A minibinder for a Marinilabiliaceae shikimate kinase

Target, shikimate kinase from Marinilabiliaceae: MKQPIYLIGFMGSGKTTFGKLLAKALNYEFIDLDHFIEKEQQATISELFEKYGEEGFRDLEKKAIKSTSHLRNHVIATGGGAPCFFDNMDIMNGLGTTIYLKLEPEALAGRLLPGMSHRPLIAGKSPSELLFFIETKLAERAPFYEKAKLIVDSSGLTPEDTVRIVLKALG

Starting binder: DDDDIFFLPMPPDDDGRRFLMAMIKRSPDGQPILILITRDRDGRIRIEVVPLSDREARLFRRLFRRFQ

All structures and binding effects described here were predicted from computer-generated models, and none was measured.

Variant 1. I45A, R46F and V49I on the binder: predicted binding fell far below that of the template, meaning the best design so far, here the starting binder. In the template, binder I45 made backbone hydrogen bonds with target K149 and I151 and packed against L150. Binder R46 formed a salt bridge with target E146, and V49 rested on target L157. The variant could not be placed reliably, so no single replacement could be blamed.

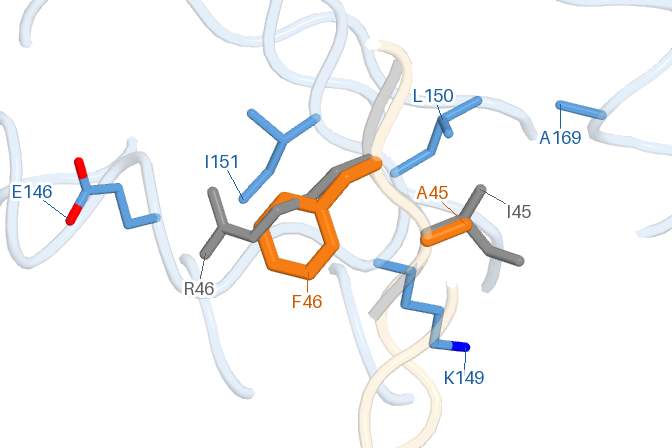
I45A and R46F near target E146, K149, L150 and I151, with old side chains in gray, new ones in orange and target residues in blue. The close-ups each come from a single predicted structure, whose polar contacts are dashed; the text counts only contacts that most of the models share.

Variant 2. Binding was evaluated for D3E, which was predicted to neither help nor hurt. D3, in a binder loop, had no stable contact, whereas the longer glutamate reached target R164 and formed a salt bridge. The new charge pair brought no evident benefit, and the template kept D3.

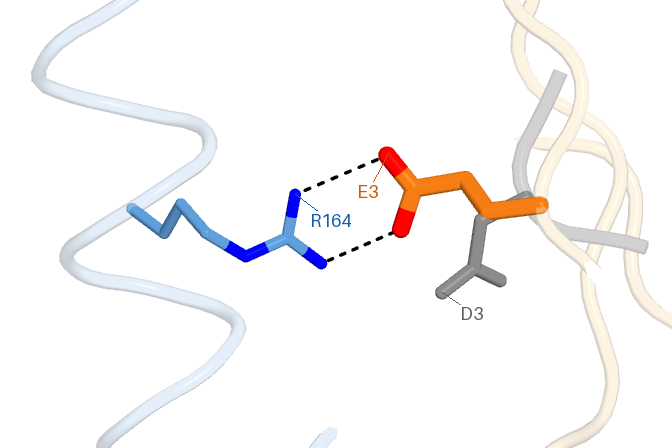
D3E with target R164.

Variant 3. After K25R and I35L, the binder was expected to bind more loosely. K25, on the binder's second strand, had formed a salt bridge with target D161. Arginine lost that bridge and lay near the similarly charged target R164, a plausible cost. L35 still touched target I165, as isoleucine had, while binder V49 shifted from target L157 to D153. The two replacements were not tested separately.

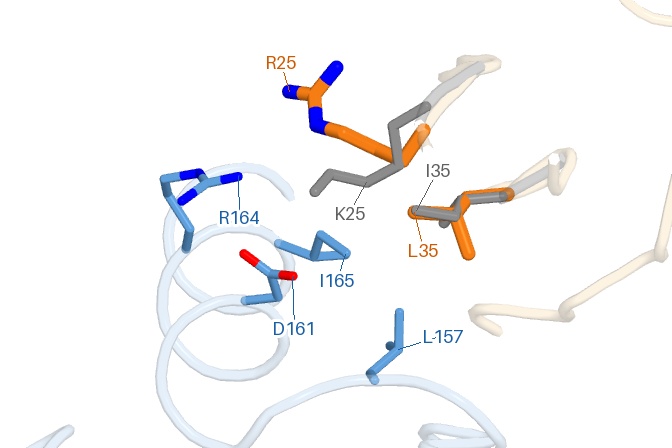
K25R and I35L with target L157, D161, R164 and I165.

Variant 4. The I45Y form of the binder gripped the target less tightly in the model. Tyrosine preserved the backbone hydrogen bonds from the binder's fourth strand to target K149 and I151, but lost the packing against L150. This suggested that the side chain's fit mattered as well as the strand pairing. A new salt bridge between binder D1 and target R164 did not make up the difference.

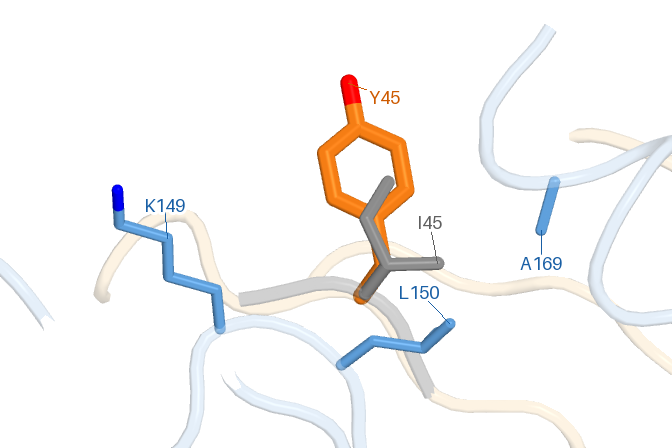
I45Y with target K149, L150 and A169.

Variant 5. With V49E introduced, the predicted affinity of the binder fell sharply. Valine, on the fourth strand, had packed against target L157, and the variant had no dependable bound structure. Glutamate may have been unwelcome because it put a negative charge near both that greasy leucine and the target's acidic D153.

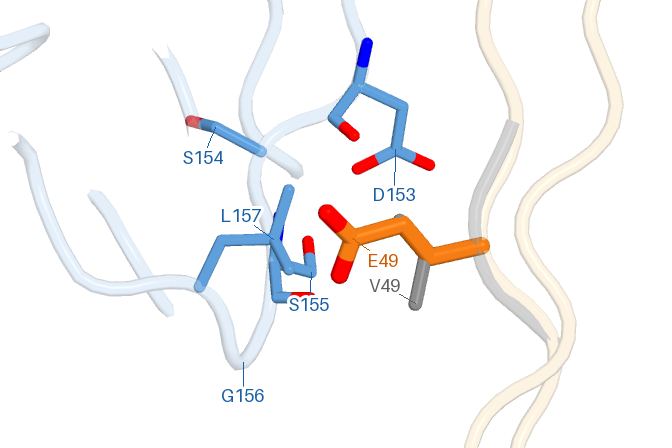
V49E, laid onto the template's pose, with target D153, S155 and L157.

Variant 6. By the model's reckoning, the I35M and E48V variant was a much weaker binder than the template. I35, on the binder's third strand, had packed against target I165, while binder E48 only grazed target D153. The model settled on no convincing complex, and those modest original contacts did not explain so large a loss.

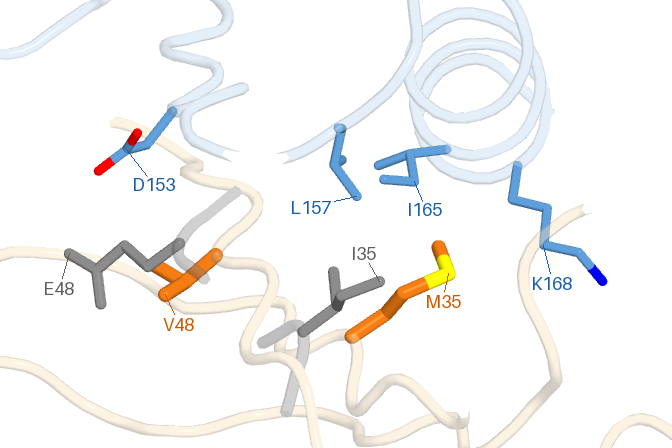
I35M and E48V with target D153, L157, I165 and K168.

Variant 7. R44D on the binder: predicted binding was far down against the template. Arginine, on the fourth strand, had donated a hydrogen bond to the backbone of target E146. Aspartate is shorter, cannot donate that bond, and would bring a negative charge toward an acidic residue. This was a likely cause, although the variant's position on the target was too uncertain to confirm it.

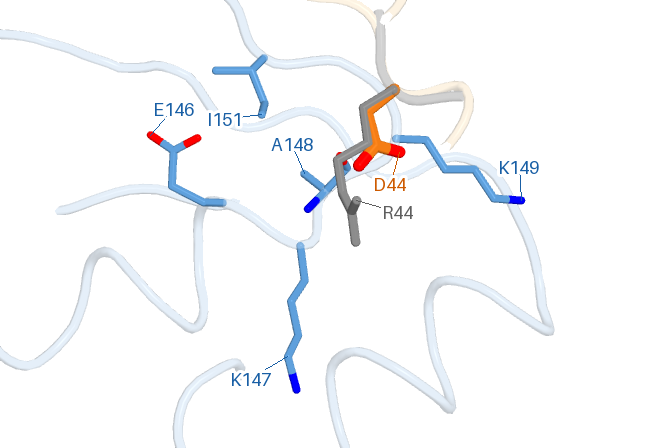
R44D, laid onto the template's pose, with target E146, A148, K149 and I151.

Variant 8. Binding was evaluated for I45K with I47A, which hurt it badly in the prediction. Binder I47 had filled a hydrophobic patch formed by target L150, V152, I165 and V166, while its backbone paired with I151 and D153. Alanine would leave much of that patch uncovered, and lysine at 45 would bring a charge beside target L150. Either could have explained why no trustworthy complex emerged.

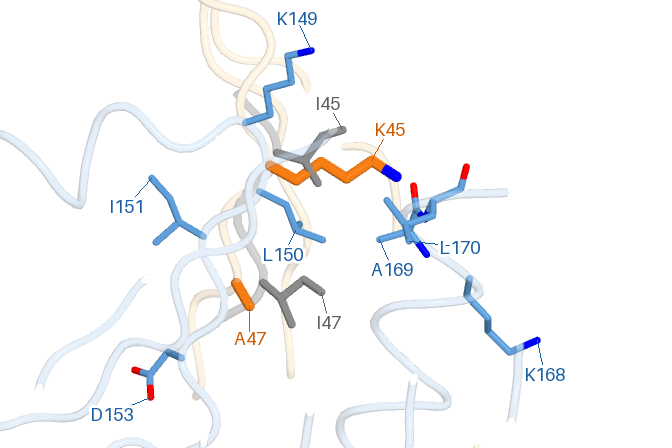
I47A and I45K, laid onto the template's pose, with target K149, L150, I151, D153 and A169.

Variant 9. After P28T, the binder was expected to bind more tightly. Proline, in a binder loop, had rested on target T158. Threonine instead packed against target L157 and made a backbone hydrogen bond with G156. Proline lacks a backbone NH and restricts the chain's shape, so removing it probably let the loop settle into this pairing. Binder S27 also gained contact with target G156, I47 reached target A169, and V49 moved from target L157 to D153. This variant became the template.

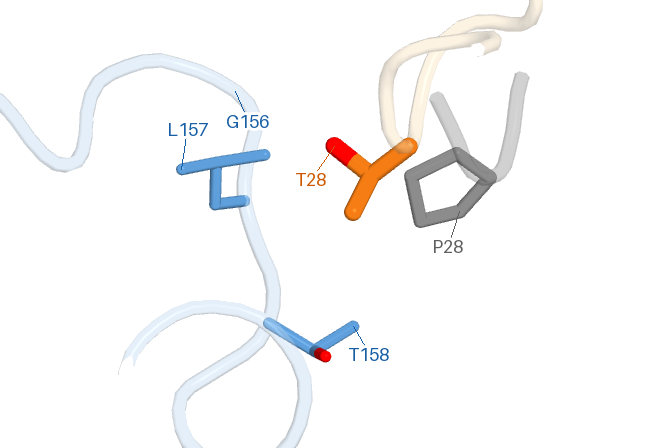
P28T with target G156, L157 and T158.

Variant 10. The V49H form of the binder had a looser predicted grip on the target. Histidine kept valine's contact with target D153, touched S155 and hydrogen-bonded to the S155 backbone. Elsewhere, binder K25 came near the positive target R164. The added contacts did not pay off, perhaps because a compact nonpolar residue suited this strand position better.

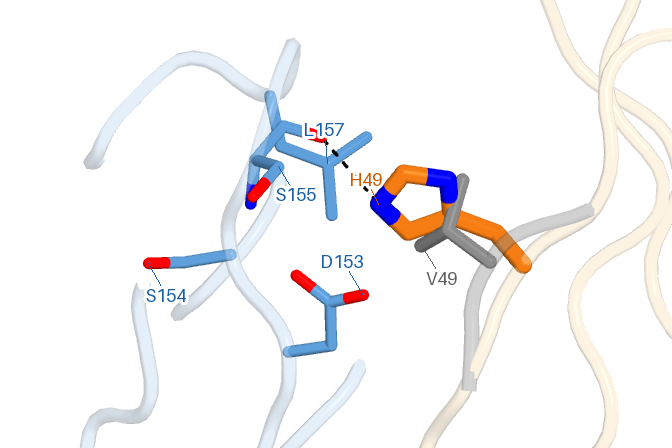
V49H with target D153, S155 and L157.

Variant 11. With K25R and I35A introduced, the computed affinity fell. This time R25 retained the salt bridge with target D161, but it again sat close to R164. Alanine at 35 scarcely reached target I165, where isoleucine had packed. Binder I47 also lost target A169, and V49 returned from target D153 to L157. Both charge repulsion and thinner hydrophobic packing could have contributed.

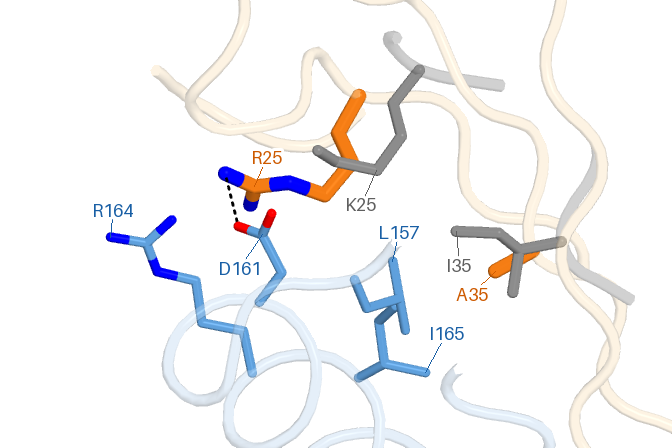
K25R and I35A with target L157, D161, R164 and I165.

Variant 12. By the model's reckoning, the variant carrying I5V, R46S and I47Y was a far weaker binder than the template, with no well-defined binding position. Binder I5 had packed against target K168, R46 had paired with target E146, and I47 had occupied the hydrophobic patch. Serine could not keep the salt bridge and tyrosine may have crowded the patch, but the effects were not separable.

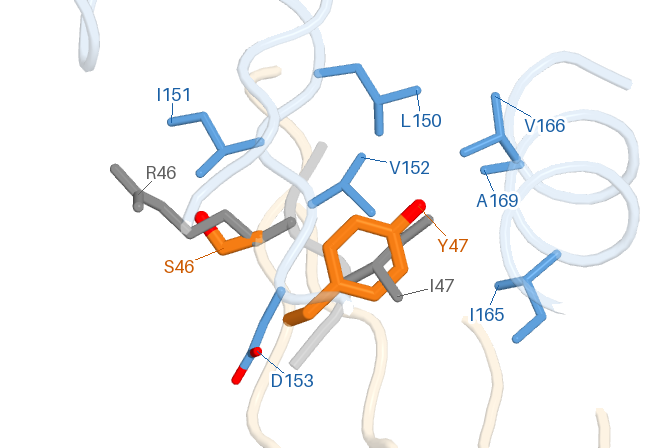
I47Y and R46S, laid onto the template's pose, with target L150, I151, V152, I165 and V166.

Variant 13. I45V on the binder: predicted binding was level with the template. Valine kept both the backbone hydrogen bonds to target K149 and I151 and the packing on L150 that tyrosine had lost. A slightly smaller aliphatic side chain apparently sufficed, and the template retained I45.

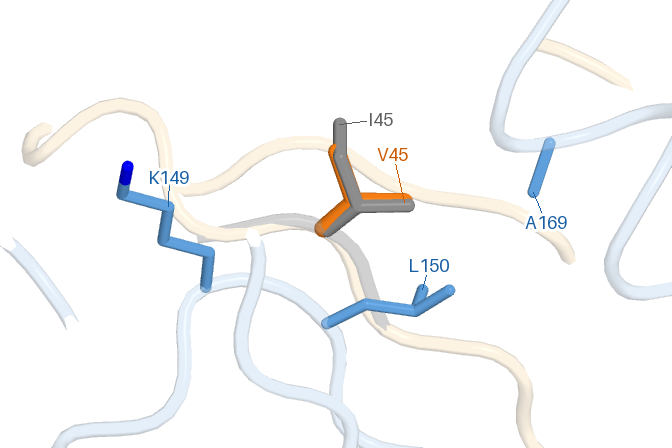
I45V with target K149, L150 and A169.

Variant 14. Binding was evaluated for R44F, which the model found harmful. Phenylalanine lay against target A148 and K149 but gave up the hydrogen bond to the E146 backbone. The neighboring binder R46 also lost its salt bridge with E146. Packing seemed a poor exchange for these polar interactions.

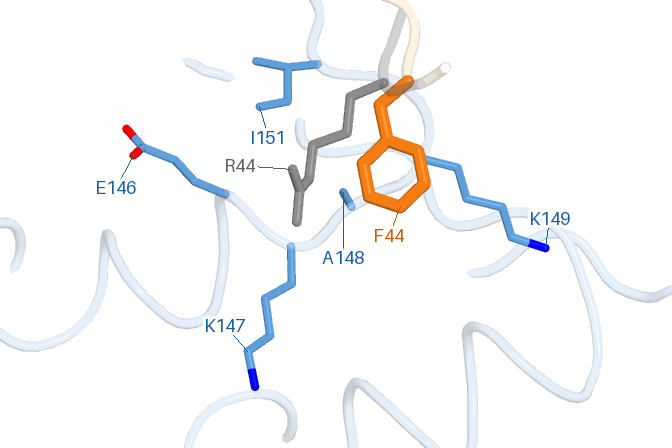
R44F with target E146, A148 and K149.

Variant 15. After M23I, R44Q and I45L, the binder was predicted to bind more tightly. Q44 kept the hydrogen bond to the backbone of target E146, added one to the A148 backbone and packed on I151. Its amide, which can both donate and accept hydrogen bonds, appeared well suited to this spot. I23 still touched target I165, L45 preserved the strand pairing and L150 contact, and binder I35 gained target L157. The credit could not be divided, and all three replacements entered the template.

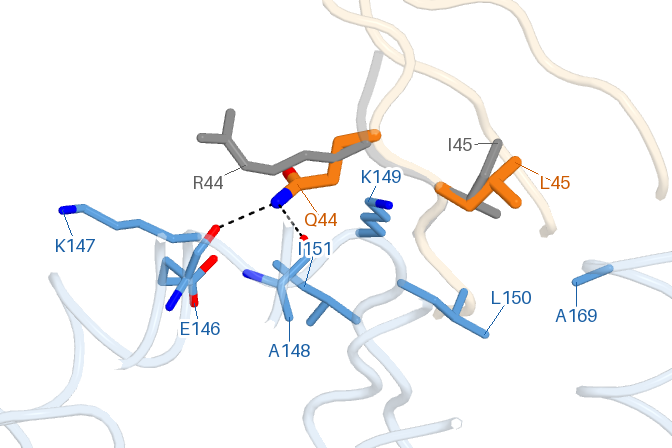
I45L and R44Q with target E146, A148, K149, L150 and I151.

Variant 16. The I5Y, Q44F and L45V form of the binder gripped the target far less tightly in the model. Y5, on the first strand, kept the contact with target K168 and added a hydrogen bond to R164, while V45 kept leucine's contacts. F44 traded glutamine's hydrogen bonds and I151 contact for packing on target A148 and K149. Variants 13 and 14 made F44 the likeliest culprit, though Y5 was never tested alone.

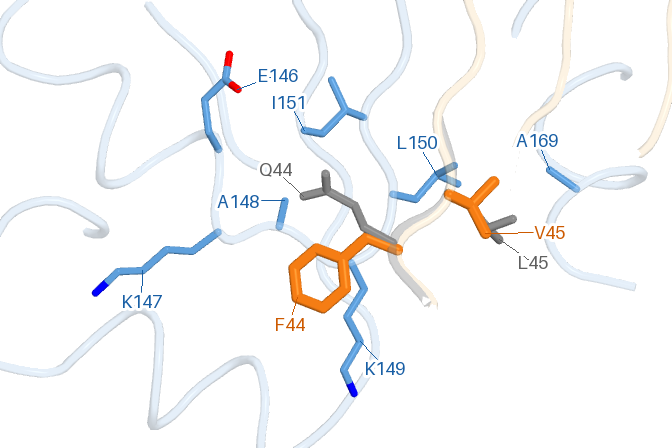
L45V and Q44F with target E146, A148, K149, L150 and I151.

Variant 17. With S27T introduced, the modelled affinity dropped. Serine, on the binder's second strand, had fitted against target G156, which threonine only brushed. Binder T28 lost its backbone hydrogen bond to G156, I35 lost target L157, and V49 slid from target D153 to L157. The extra methyl group probably disturbed the close approach of the adjoining loop.

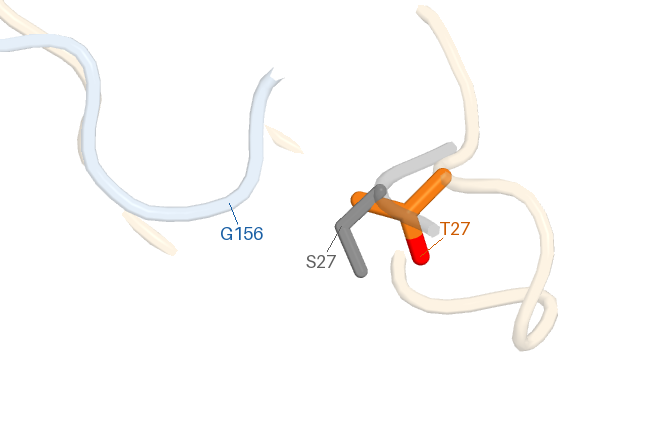
S27T with target G156.

Variant 18. By the model's reckoning, the D3E and F7N variant was a stronger binder than the template. E3 again formed the salt bridge with target R164 that aspartate lacked, although binder K25 now also lay near that arginine. Position 7, on the first strand, made no lasting target contact before or after. Since D3E alone had been neutral on an earlier template, the contacts left the gain unexplained. Both replacements were carried forward.

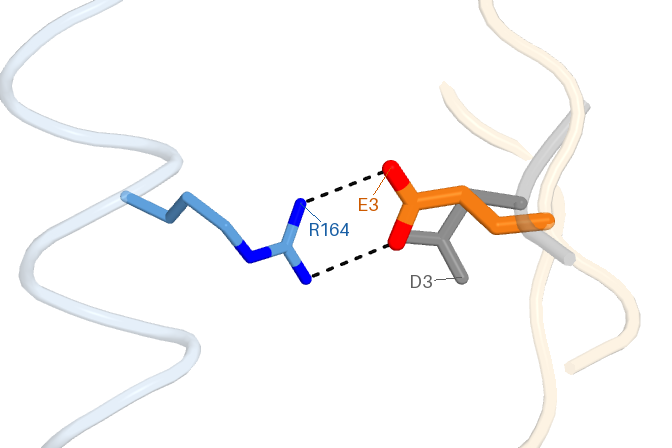
D3E with target R164.

Variant 19. R46E on the binder: predicted binding was far below the template's, and the bound arrangement became uncertain. Arginine had packed on target I151 and formed a salt bridge with E146, despite lying near the positive K102. Glutamate might have suited K102, but it would repel E146. The result suggested that pairing with E146 mattered more.

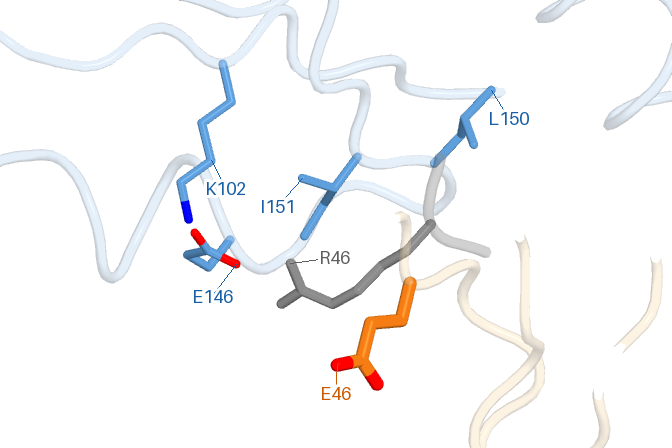
R46E, laid onto the template's pose, with target K102, E146, L150 and I151.

The best design was variant 18, carrying D3E, F7N, M23I, P28T, R44Q and I45L. It had a confidently modelled interface and was predicted to bind far better than the starting binder.

Final binder: DDEDIFNLPMPPDDDGRRFLMAIIKRSTDGQPILILITRDRDGQLRIEVVPLSDREARLFRRLFRRFQ

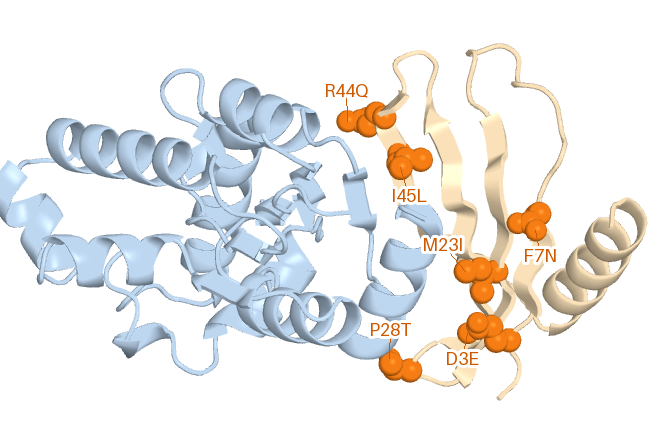
The whole final complex, with the target in pale blue, the binder in pale orange and side chains that differ from the start as orange spheres.

For this target, the predictions favored a binder whose fourth strand paired with the backbone of target K149, I151 and D153. Along that strand, they favored a hydrogen-bond donor at 44 (glutamine or arginine), an aliphatic residue at 45 against target L150, arginine at 46 opposite target E146, and a compact valine at 49. Isoleucine at 47 filled the central hydrophobic patch, though it was only ever replaced alongside other residues.

Around this strand, the best models covered target I165, K168 and A169 with nonpolar side chains at binder positions 5, 21, 23, 35 and 37, and paired binder K25 with target D161. They favored a small serine at 27 and threonine over proline at 28, against target G156 and L157. Glutamate at 3 reached target R164 but showed no benefit alone.

The predictions argued against acidic residues at binder positions 44, 46 and 49, aromatic rings at 44, 45 and 49, and threonine at 27, and more tentatively against arginine at 25. New contacts were generally a poor bargain when they cost the backbone hydrogen bonds or packing already in place.